# Minibinder design against a bacterial VOC domain-containing protein

Target sequence: MADFIPPAHKTASPFADMRGHHVAVRTPDLETAKRWYVEKLDFRVVAEWDYADERLAYLAPATDDHFHVEVLGGGEPAPVDVRPYTDLGDSLKYAGYHHFCLNVASVVDTVEELRRRGVTIVTEPFELPAISRRLAFFRDPFGNLIELAEVLA

Starting binder: RRRYRDGEVSKSDMRKLYVKVVRFAADGFDAFPEYVAIVRSGLSLAEKYEAVEDLLDELAEERRRRER

A model of the two together, with the target as the first chain:
Amino acid sequence: MADFIPPAHKTASPFADMRGHHVAVRTPDLETAKRWYVEKLDFRVVAEWDYADERLAYLAPATDDHFHVEVLGGGEPAPVDVRPYTDLGDSLKYAGYHHFCLNVASVVDTVEELRRRGVTIVTEPFELPAISRRLAFFRDPFGNLIELAEVLA
Amino acid sequence: RRRYRDGEVSKSDMRKLYVKVVRFAADGFDAFPEYVAIVRSGLSLAEKYEAVEDLLDELAEERRRRER
């Protein structure tokens, strides 16, 4: 809403030092996930390690060290039982984790480059005036939805 | 009529085909909607496996056409 005023920061909270760090993607193929995010999104592999019988990695955006995609590779995960959808609207029929979002300077320019790189675009850019944003959605090779958001002036 | 009987295909076999679908998608040959439609169908596991094999054959042919 154009006149929505968020409450002030809760600086006295015992959670005042909490920050966002990552979202996780479970994949049957760690190397394919790493390659895709590096080559298509210019992400950087900033850590990689073993955990139990799995291999994990943190992937960070080209110029940001605060947010990560964590890739949970290895093992034999069940075949993808991703919520069925034919488009973005259809995807909203199911509760649960839905997508993560990357802020960009230009959604239009980012979509054009992603398309040039062979990334599947799920929606063309559209405006959502209620939050003063331009948005688009694409997906990774595992079917995970990823949102792009641009603040409109 | 069918290449596989029920019980000849394991969940591990399907996982191997899913990995190939993912690899094609990563290379720009995205068939995620077609794969999901097969997996969510009322087909048996063996029938799903066969359908995904056919999908992968189509993707491989498309890739060969682009590389010629």
């Amino acid at each position: 809403m154009a006149d929505f005023i968020p409450p002030a920061h809760k600086t006295a909270s015992p959670f005042a030092d909490m920050r966002g760090h990552h979202v996780a993607v479970r994949t049957p193929d760690l190397e394919t996930a790493k390659r895709w995010y590096v080559e298509k999104l210019d992400f950087r592999v900033v850590a990689e390690w073993d955990y139990a019988d799995e291999r994990l990695a943190y992937l960070a955006p080209a110029t940001d060290d605060h947010f990560h995609v964590e890739v949970l590779g290895g093992g034999e995960p069940a075949p993808v039982d991703v919520r069925p959808y034919t488009d973005l609207g259809d995807s909203l029929k199911y509760a649960g984790y839905h997508h993560f979002c990357l802020n960009v300077a230009s959604v239009v320019d980012t979509v054009e480059e992603l398309r040039r790189r062979g990334v599947t675009i799920v929606t063309e850019p559209f405006e959502l005036p209620a939050i003063s944003r331009r948005l688009a959605f694409f997906r990774d090779p595992f079917g995970n939805l990823i949102e792009l958001a641009e603040v409109l002036a | 009529r069918r290449r596989y009987r029920d019980g000849e295909v394991s969940k591990s076999d399907m996982r191997k085909l899913y990995v190939k679908v993912v690899r094609f998608a990563a290379d720009g040959f995205d068939a995620f909607p077609e794969y999901v439609a097969i997996v969510r169908s009322g087909l048996s596991l063996a029938e799903k496996y066969e359908a995904v094999e056919d999908l992968l054959d189509e993707l491989a042919e498309e890739r060969r056409r682009r590389e010629r």

Nothing here has been assayed: all structures and effects on binding are a model's predictions.

## Around target P141 and R139

Step 1 makes A26Y/R40A, and the result ranks worse than the starting design. In that parent, binder A26 on helix 1 sits against target W36 and P141, while R40 on helix 2 pairs with target D81 and touches P84. The mutant cannot be placed reliably, so crowding by tyrosine and loss of the salt bridge are only possible causes.

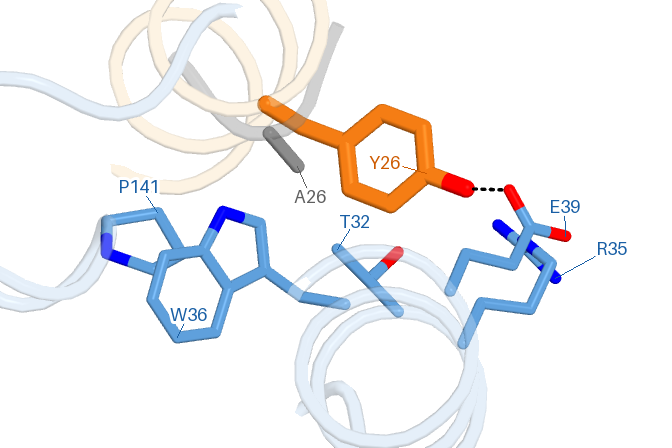
A26Y beside target T32, R35, W36, E39 and P141, with the old side chain gray, the new one orange and target residues blue. Each close-up shows one of several predicted models, with close polar atoms joined by dashes; the discussion ignores those that don't recur across predictions.

Step 2, P33L, gives a predicted loss. The binder's proline, early in helix 2, rests against target R139. Its rigid ring may help set the start of the helix, but the leucine variant has no dependable structure to confirm this.

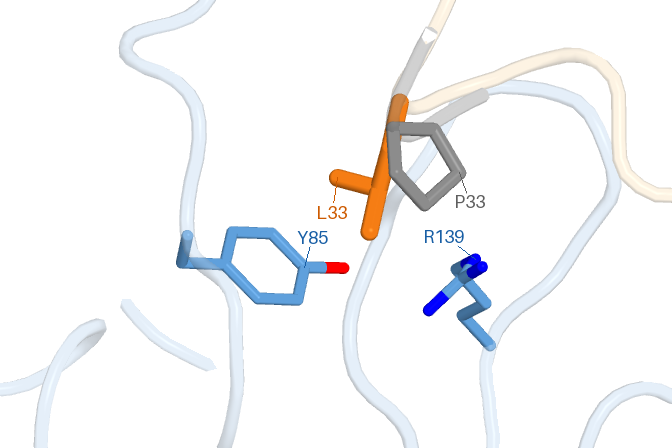
P33L with target Y85 and R139.

## Target P28 and the E76–V80 loop

Step 3 tries R15Y, and predicted affinity is essentially unchanged, so the parent stays. The binder's arginine lies along target E76 and P77; tyrosine keeps P77 and exchanges E76 for P28 and P79. Aromatic rings often suit prolines, but this trade appears even.

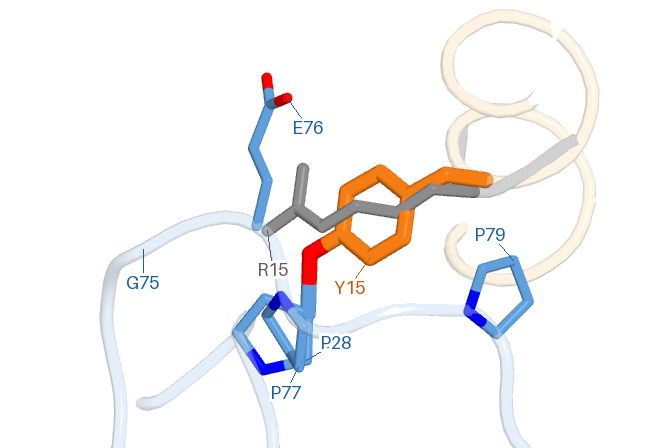
R15Y with target P28, E76, P77 and P79.

With Y18E/D27E, step 4 is expected to be a weaker binder. Binder Y18 covers target P28, P79 and V80, whereas D27 only grazes target R35. The mutant's placement is uncertain; putting a charge on that nonpolar patch is a plausible cost, though the mutations are not separated.

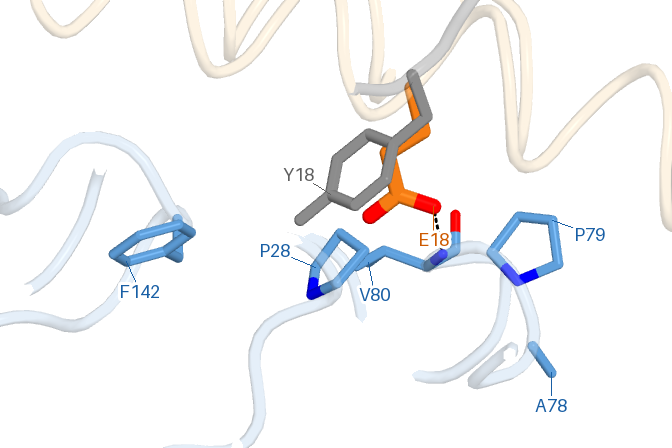
Y18E with target P28, A78, P79, V80 and F142.

Step 5, R15H/V39F, brings a large predicted gain and becomes the parent. Binder H15 keeps target E76 and trades P77 for P28. On helix 2, V39 has no lasting contact, but F39 reaches target A78 and P79. Helix 1 also adds contacts with target P28, D29 and T32, while some packing at P141, T120 and Y85 lapses. Covering the loop with a ring probably helps, but the credit belongs to the pair.

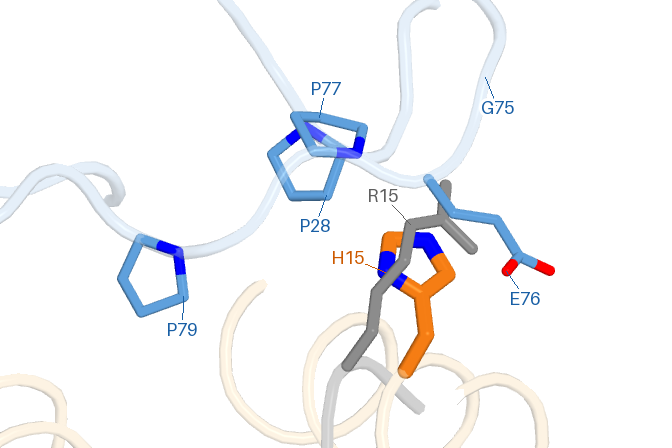
R15H with target P28, E76, P77 and P79.

## Between target P84 and F142

Step 6 makes F32W, and predicted affinity increases, so the mutation is kept. In the parent, binder F32 touches target F142 and G143. Tryptophan retains these, extends to target P84, Y85 and R139, and hydrogen-bonds to the F142 backbone. Its larger surface and ring NH, which phenylalanine lacks, likely explain the benefit.

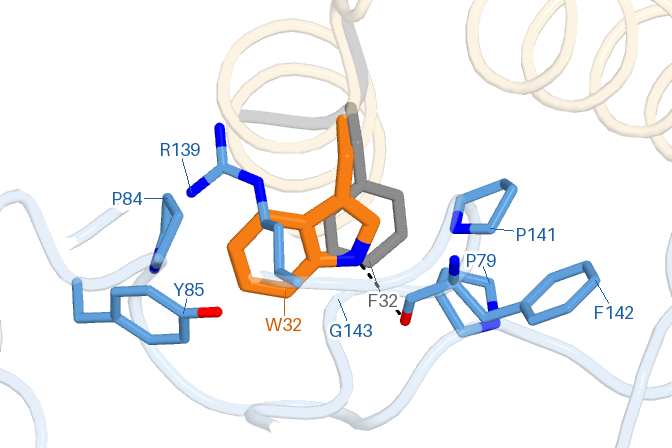
F32W with target P84, Y85, R139, F142 and G143.

For V36K/A37R in step 7, the predicted effect is negative. Binder K36 keeps valine's contact with target P84, bonds to its backbone and pairs with target D90. A37 skims P84, while R37 finds no stable partner. Helix 1 gains some contacts but loses others at target P28, D29 and A78, which may outweigh the new polar bonds.

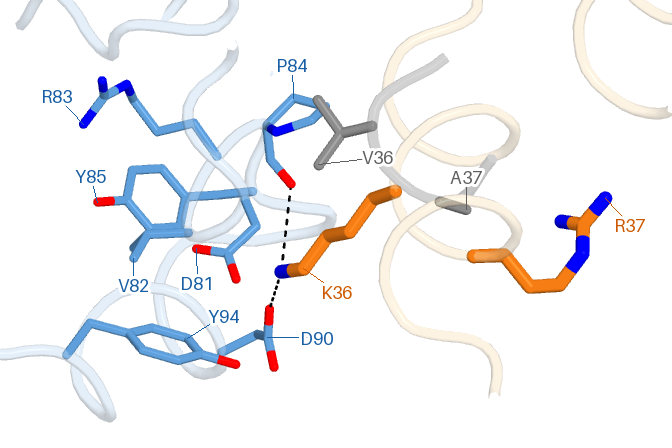
V36K/A37R with target D81–Y85, D90 and Y94.

Step 8, W32N/F39L, ranks far worse. Binder N32 holds none of tryptophan's contacts, and L39 leaves target A78 and P79 for P84. The whole binder shifts, forming new contacts but breaking the hydrogen bond from its S12 to target E76. One or both aromatic rings seem to anchor its position.

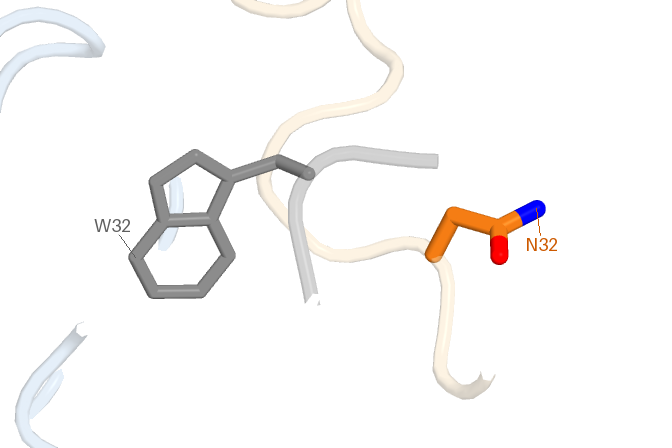
W32N, with the old binder laid onto the new pose and no target residue near enough to draw.

## Across the interface, from target T120 to E76

Step 9 introduces V22A/D30E, a large predicted loss. Shortening binder V22 preserves contact with target F142 but gives up P28. In the binder's loop, E30 still hydrogen-bonds to target T120 but lacks aspartate's salt bridge to R139, suggesting that length matters as well as charge. Binder W32 also loses its backbone bond, so the disturbance appears to spread.

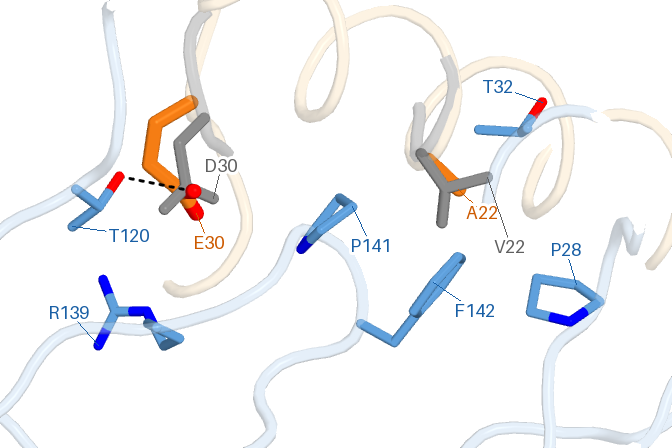
V22A/D30E with target P28, T120, R139 and F142.

Step 10, S12V/R23S/R40H, is expected to be a much weaker binder. In the parent, S12 hydrogen-bonds to target E76, and R23 and R40 form salt bridges with target D29 and D81. No trustworthy complex emerges for the mutant. Removing partners for these acidic residues together is a likely cause, with individual shares unknown.

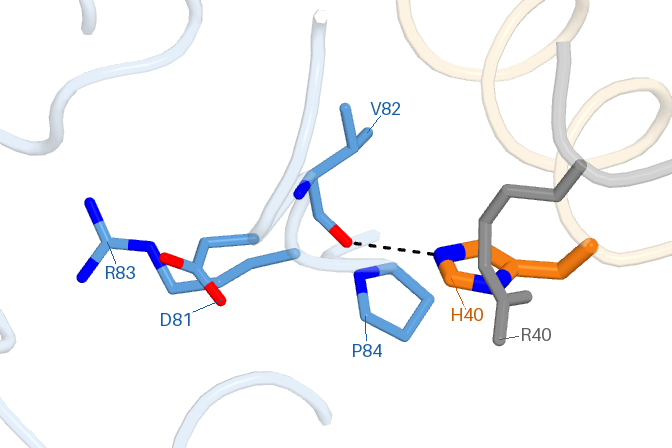
R40H with target D81, V82, R83 and P84.

In step 11, H15R/W32N, predicted affinity decreases sharply. The binder gives up the histidine against target P28 and E76 and the tryptophan spanning target P84 to G143, and its new position is unresolved. W32N is shared with step 8, which casts suspicion on it, although it is never tested alone.

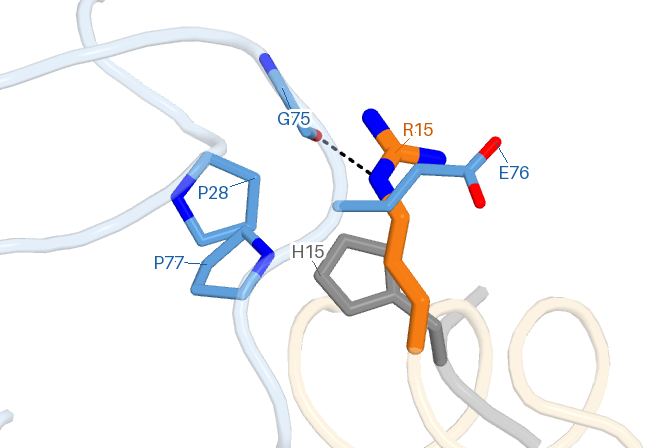
H15R with target P28, G75, E76 and P77.

## Along the target A78–P84 loop

Step 12 combines V22I/V36K/R40V; the predicted effect is positive, and all three carry forward. Binder I22 touches target P28 and F142, as valine does. K36 keeps target P84, adds P79 and hydrogen-bonds to the backbone of V80 and V82. V40 gives up the salt bridge but lies against target D81, V82 and R83.

Lysine suits such a loop because its carbon chain can pack against prolines while its amine reaches backbone carbonyls. Since V36K also appears in step 7 with different partners, its value probably depends on its neighbors; removing binder R40 may free space or relieve repulsion.

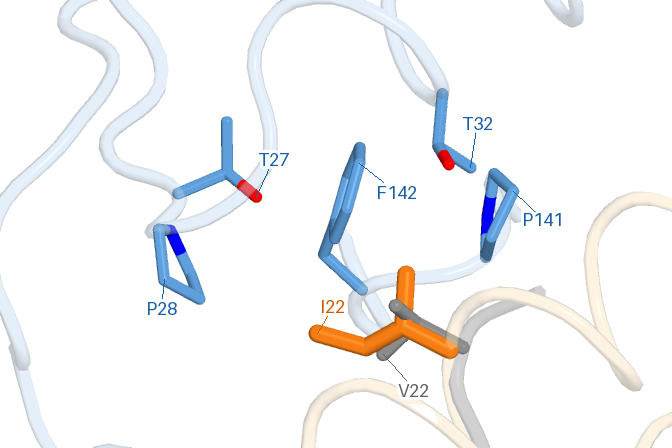
V22I with target T27, P28, T32, P141 and F142.

Step 13, A25L/Y35L/F39W, produces a large predicted loss. Binder L25 stays on target P141, and L35 loses tyrosine's faint touch on target P79. W39 keeps target A78 and P79 and bonds to the P79 backbone, but drops D81. These modest contact changes do not explain the size of the loss.

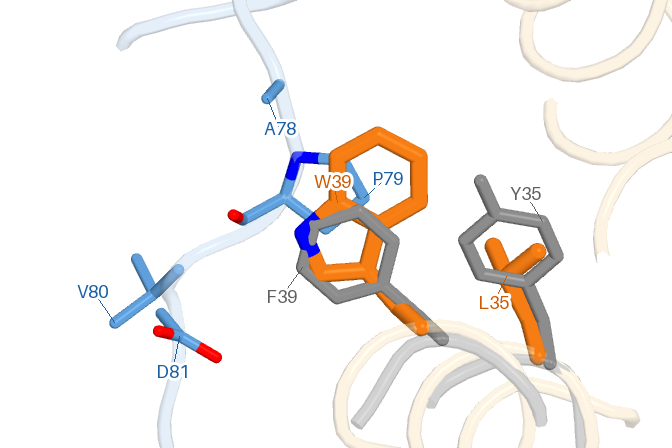
Y35L/F39W with target A78, P79, V80 and D81.

H15Y/P33D/F39I, in step 14, ranks far worse than the parent. Binder Y15 adds target P77 and P79, with a backbone bond to P77, and D33 turns proline's packing on target R139 into a salt bridge. However, I39 no longer holds target A78, P79 or D81. Losing that ring, or the proline as in step 2, may cost more than the added bonds return.

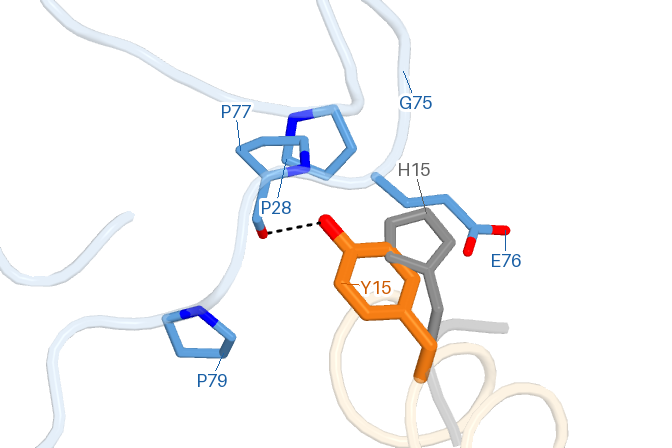
H15Y with target P28, E76, P77 and P79.

Step 15 makes G28E/V40T, and predicted affinity decreases greatly. Binder G28 only brushes target G118; E28 packs there and pairs with target K40. Binder T40 keeps target V82 but loses D81 and R83, and W32 comes away from target P84 and Y85. The binder's loop may need glycine's flexibility, or threonine may fit poorly at position 40.

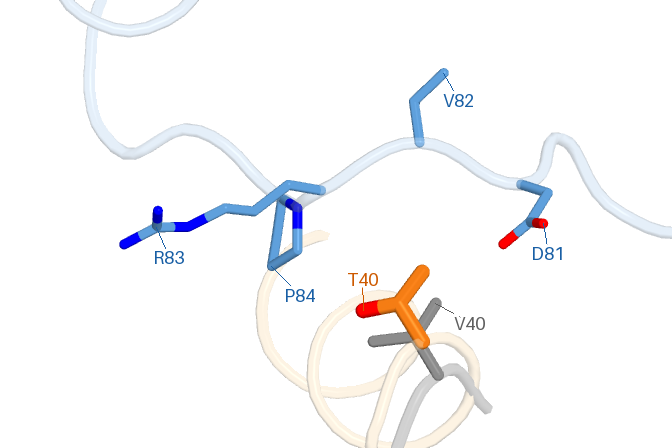
V40T with target D81, V82, R83 and P84.

## The surface around target P141, P28 and P84

Step 16, A25N, is expected to be a weaker binder. Asparagine keeps alanine's contact with target P141 and adds a hydrogen bond to its backbone. That bond may not repay the cost of stripping water from an amide in a snug, nonpolar spot.

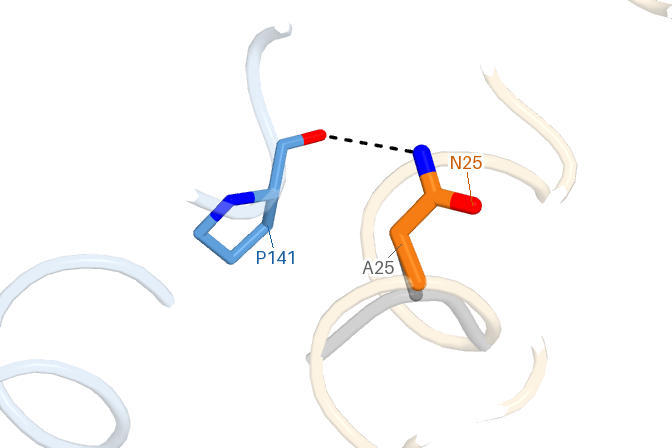
A25N with target P141.

For A26R/F39M in step 17, the predicted effect is strongly negative. The parent's A26 fits against target W36 and P141, and its F39 against target A78, P79 and D81. With no reliable arrangement for the mutant, one can only infer that arginine is too bulky or that methionine poorly replaces a flat ring.

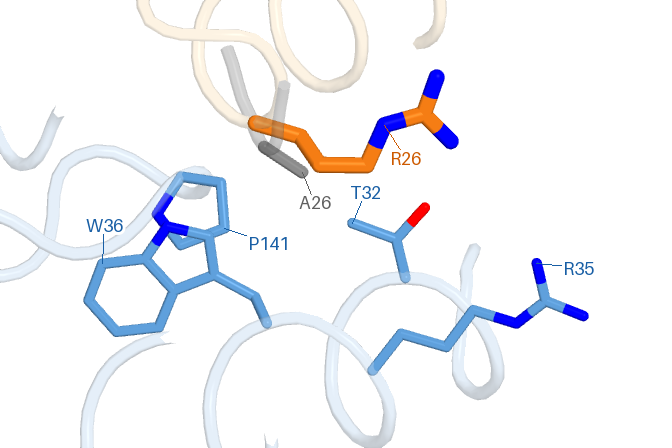
A26R with target T32, R35, W36 and P141.

Step 18, I22V/A37R, gives a predicted gain and is kept. Binder V22 retains target P28 and F142, and R37 now packs against target P84, which alanine hardly reaches. Binder V19 and R23 regain packing on target D29 and T32, and binder P33 adds P84. A37R is also part of step 7's predicted loss, so any benefit from it seems to depend on context, perhaps valine rather than arginine at binder position 40.

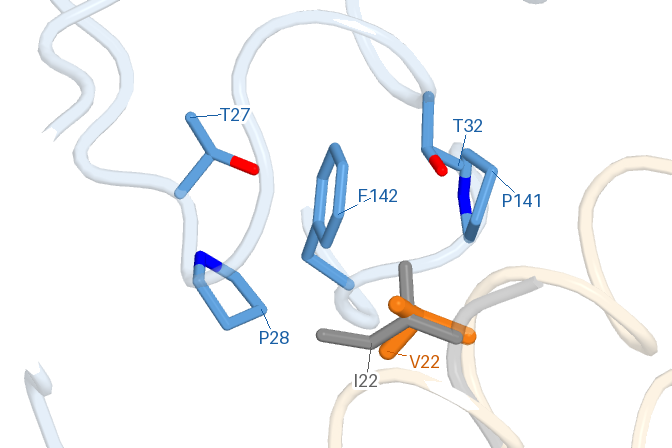
I22V with target T27, P28, T32, P141 and F142.

## The whole interface

The best design is that of step 18, which carries R15H/F32W/V36K/A37R/V39F/R40V and ranks far better than the start.

Its sequence: RRRYRDGEVSKSDMHKLYVKVVRFAADGFDAWPEYKRIFVSGLSLAEKYEAVEDLLDELAEERRRRER

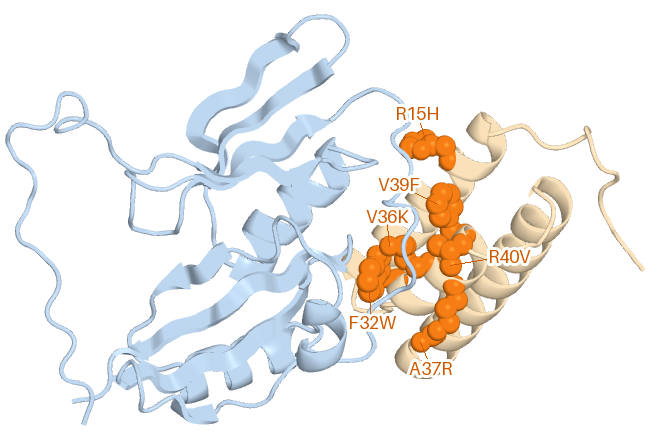
The final complex, with the target pale blue, the binder pale orange and side chains that differ from the start as orange spheres.

The predictions favor a binder that covers this target's proline-rich loops and bonds to their exposed backbone. The clearest preference is tryptophan at binder position 32, between target P84 and F142, the only predicted gain isolated by a single mutation. Phenylalanine at 39 also looks favored: every variant replacing it with L, W, I or M ranks far worse, though each carries other mutations. Binder H15, and K36 and R37 alongside V40, are supported only in combinations.

On helix 1, the predictions favor keeping aromatic Y18 and nonpolar V22 against target P28, and small A25 and A26 against target P141. They also favor retaining binder G28 and P33, and the polar links from binder S12 to target E76, R23 to D29, and D30 to T120 and R139. Apart from A25 and P33, this evidence comes from combined mutations.

They disfavor shrinking binder W32, charging position 18 and enlarging positions 25 or 26. A new hydrogen bond or salt bridge is not enough to justify a mutation here: several variants gain one and still rank worse, often while losing packing elsewhere.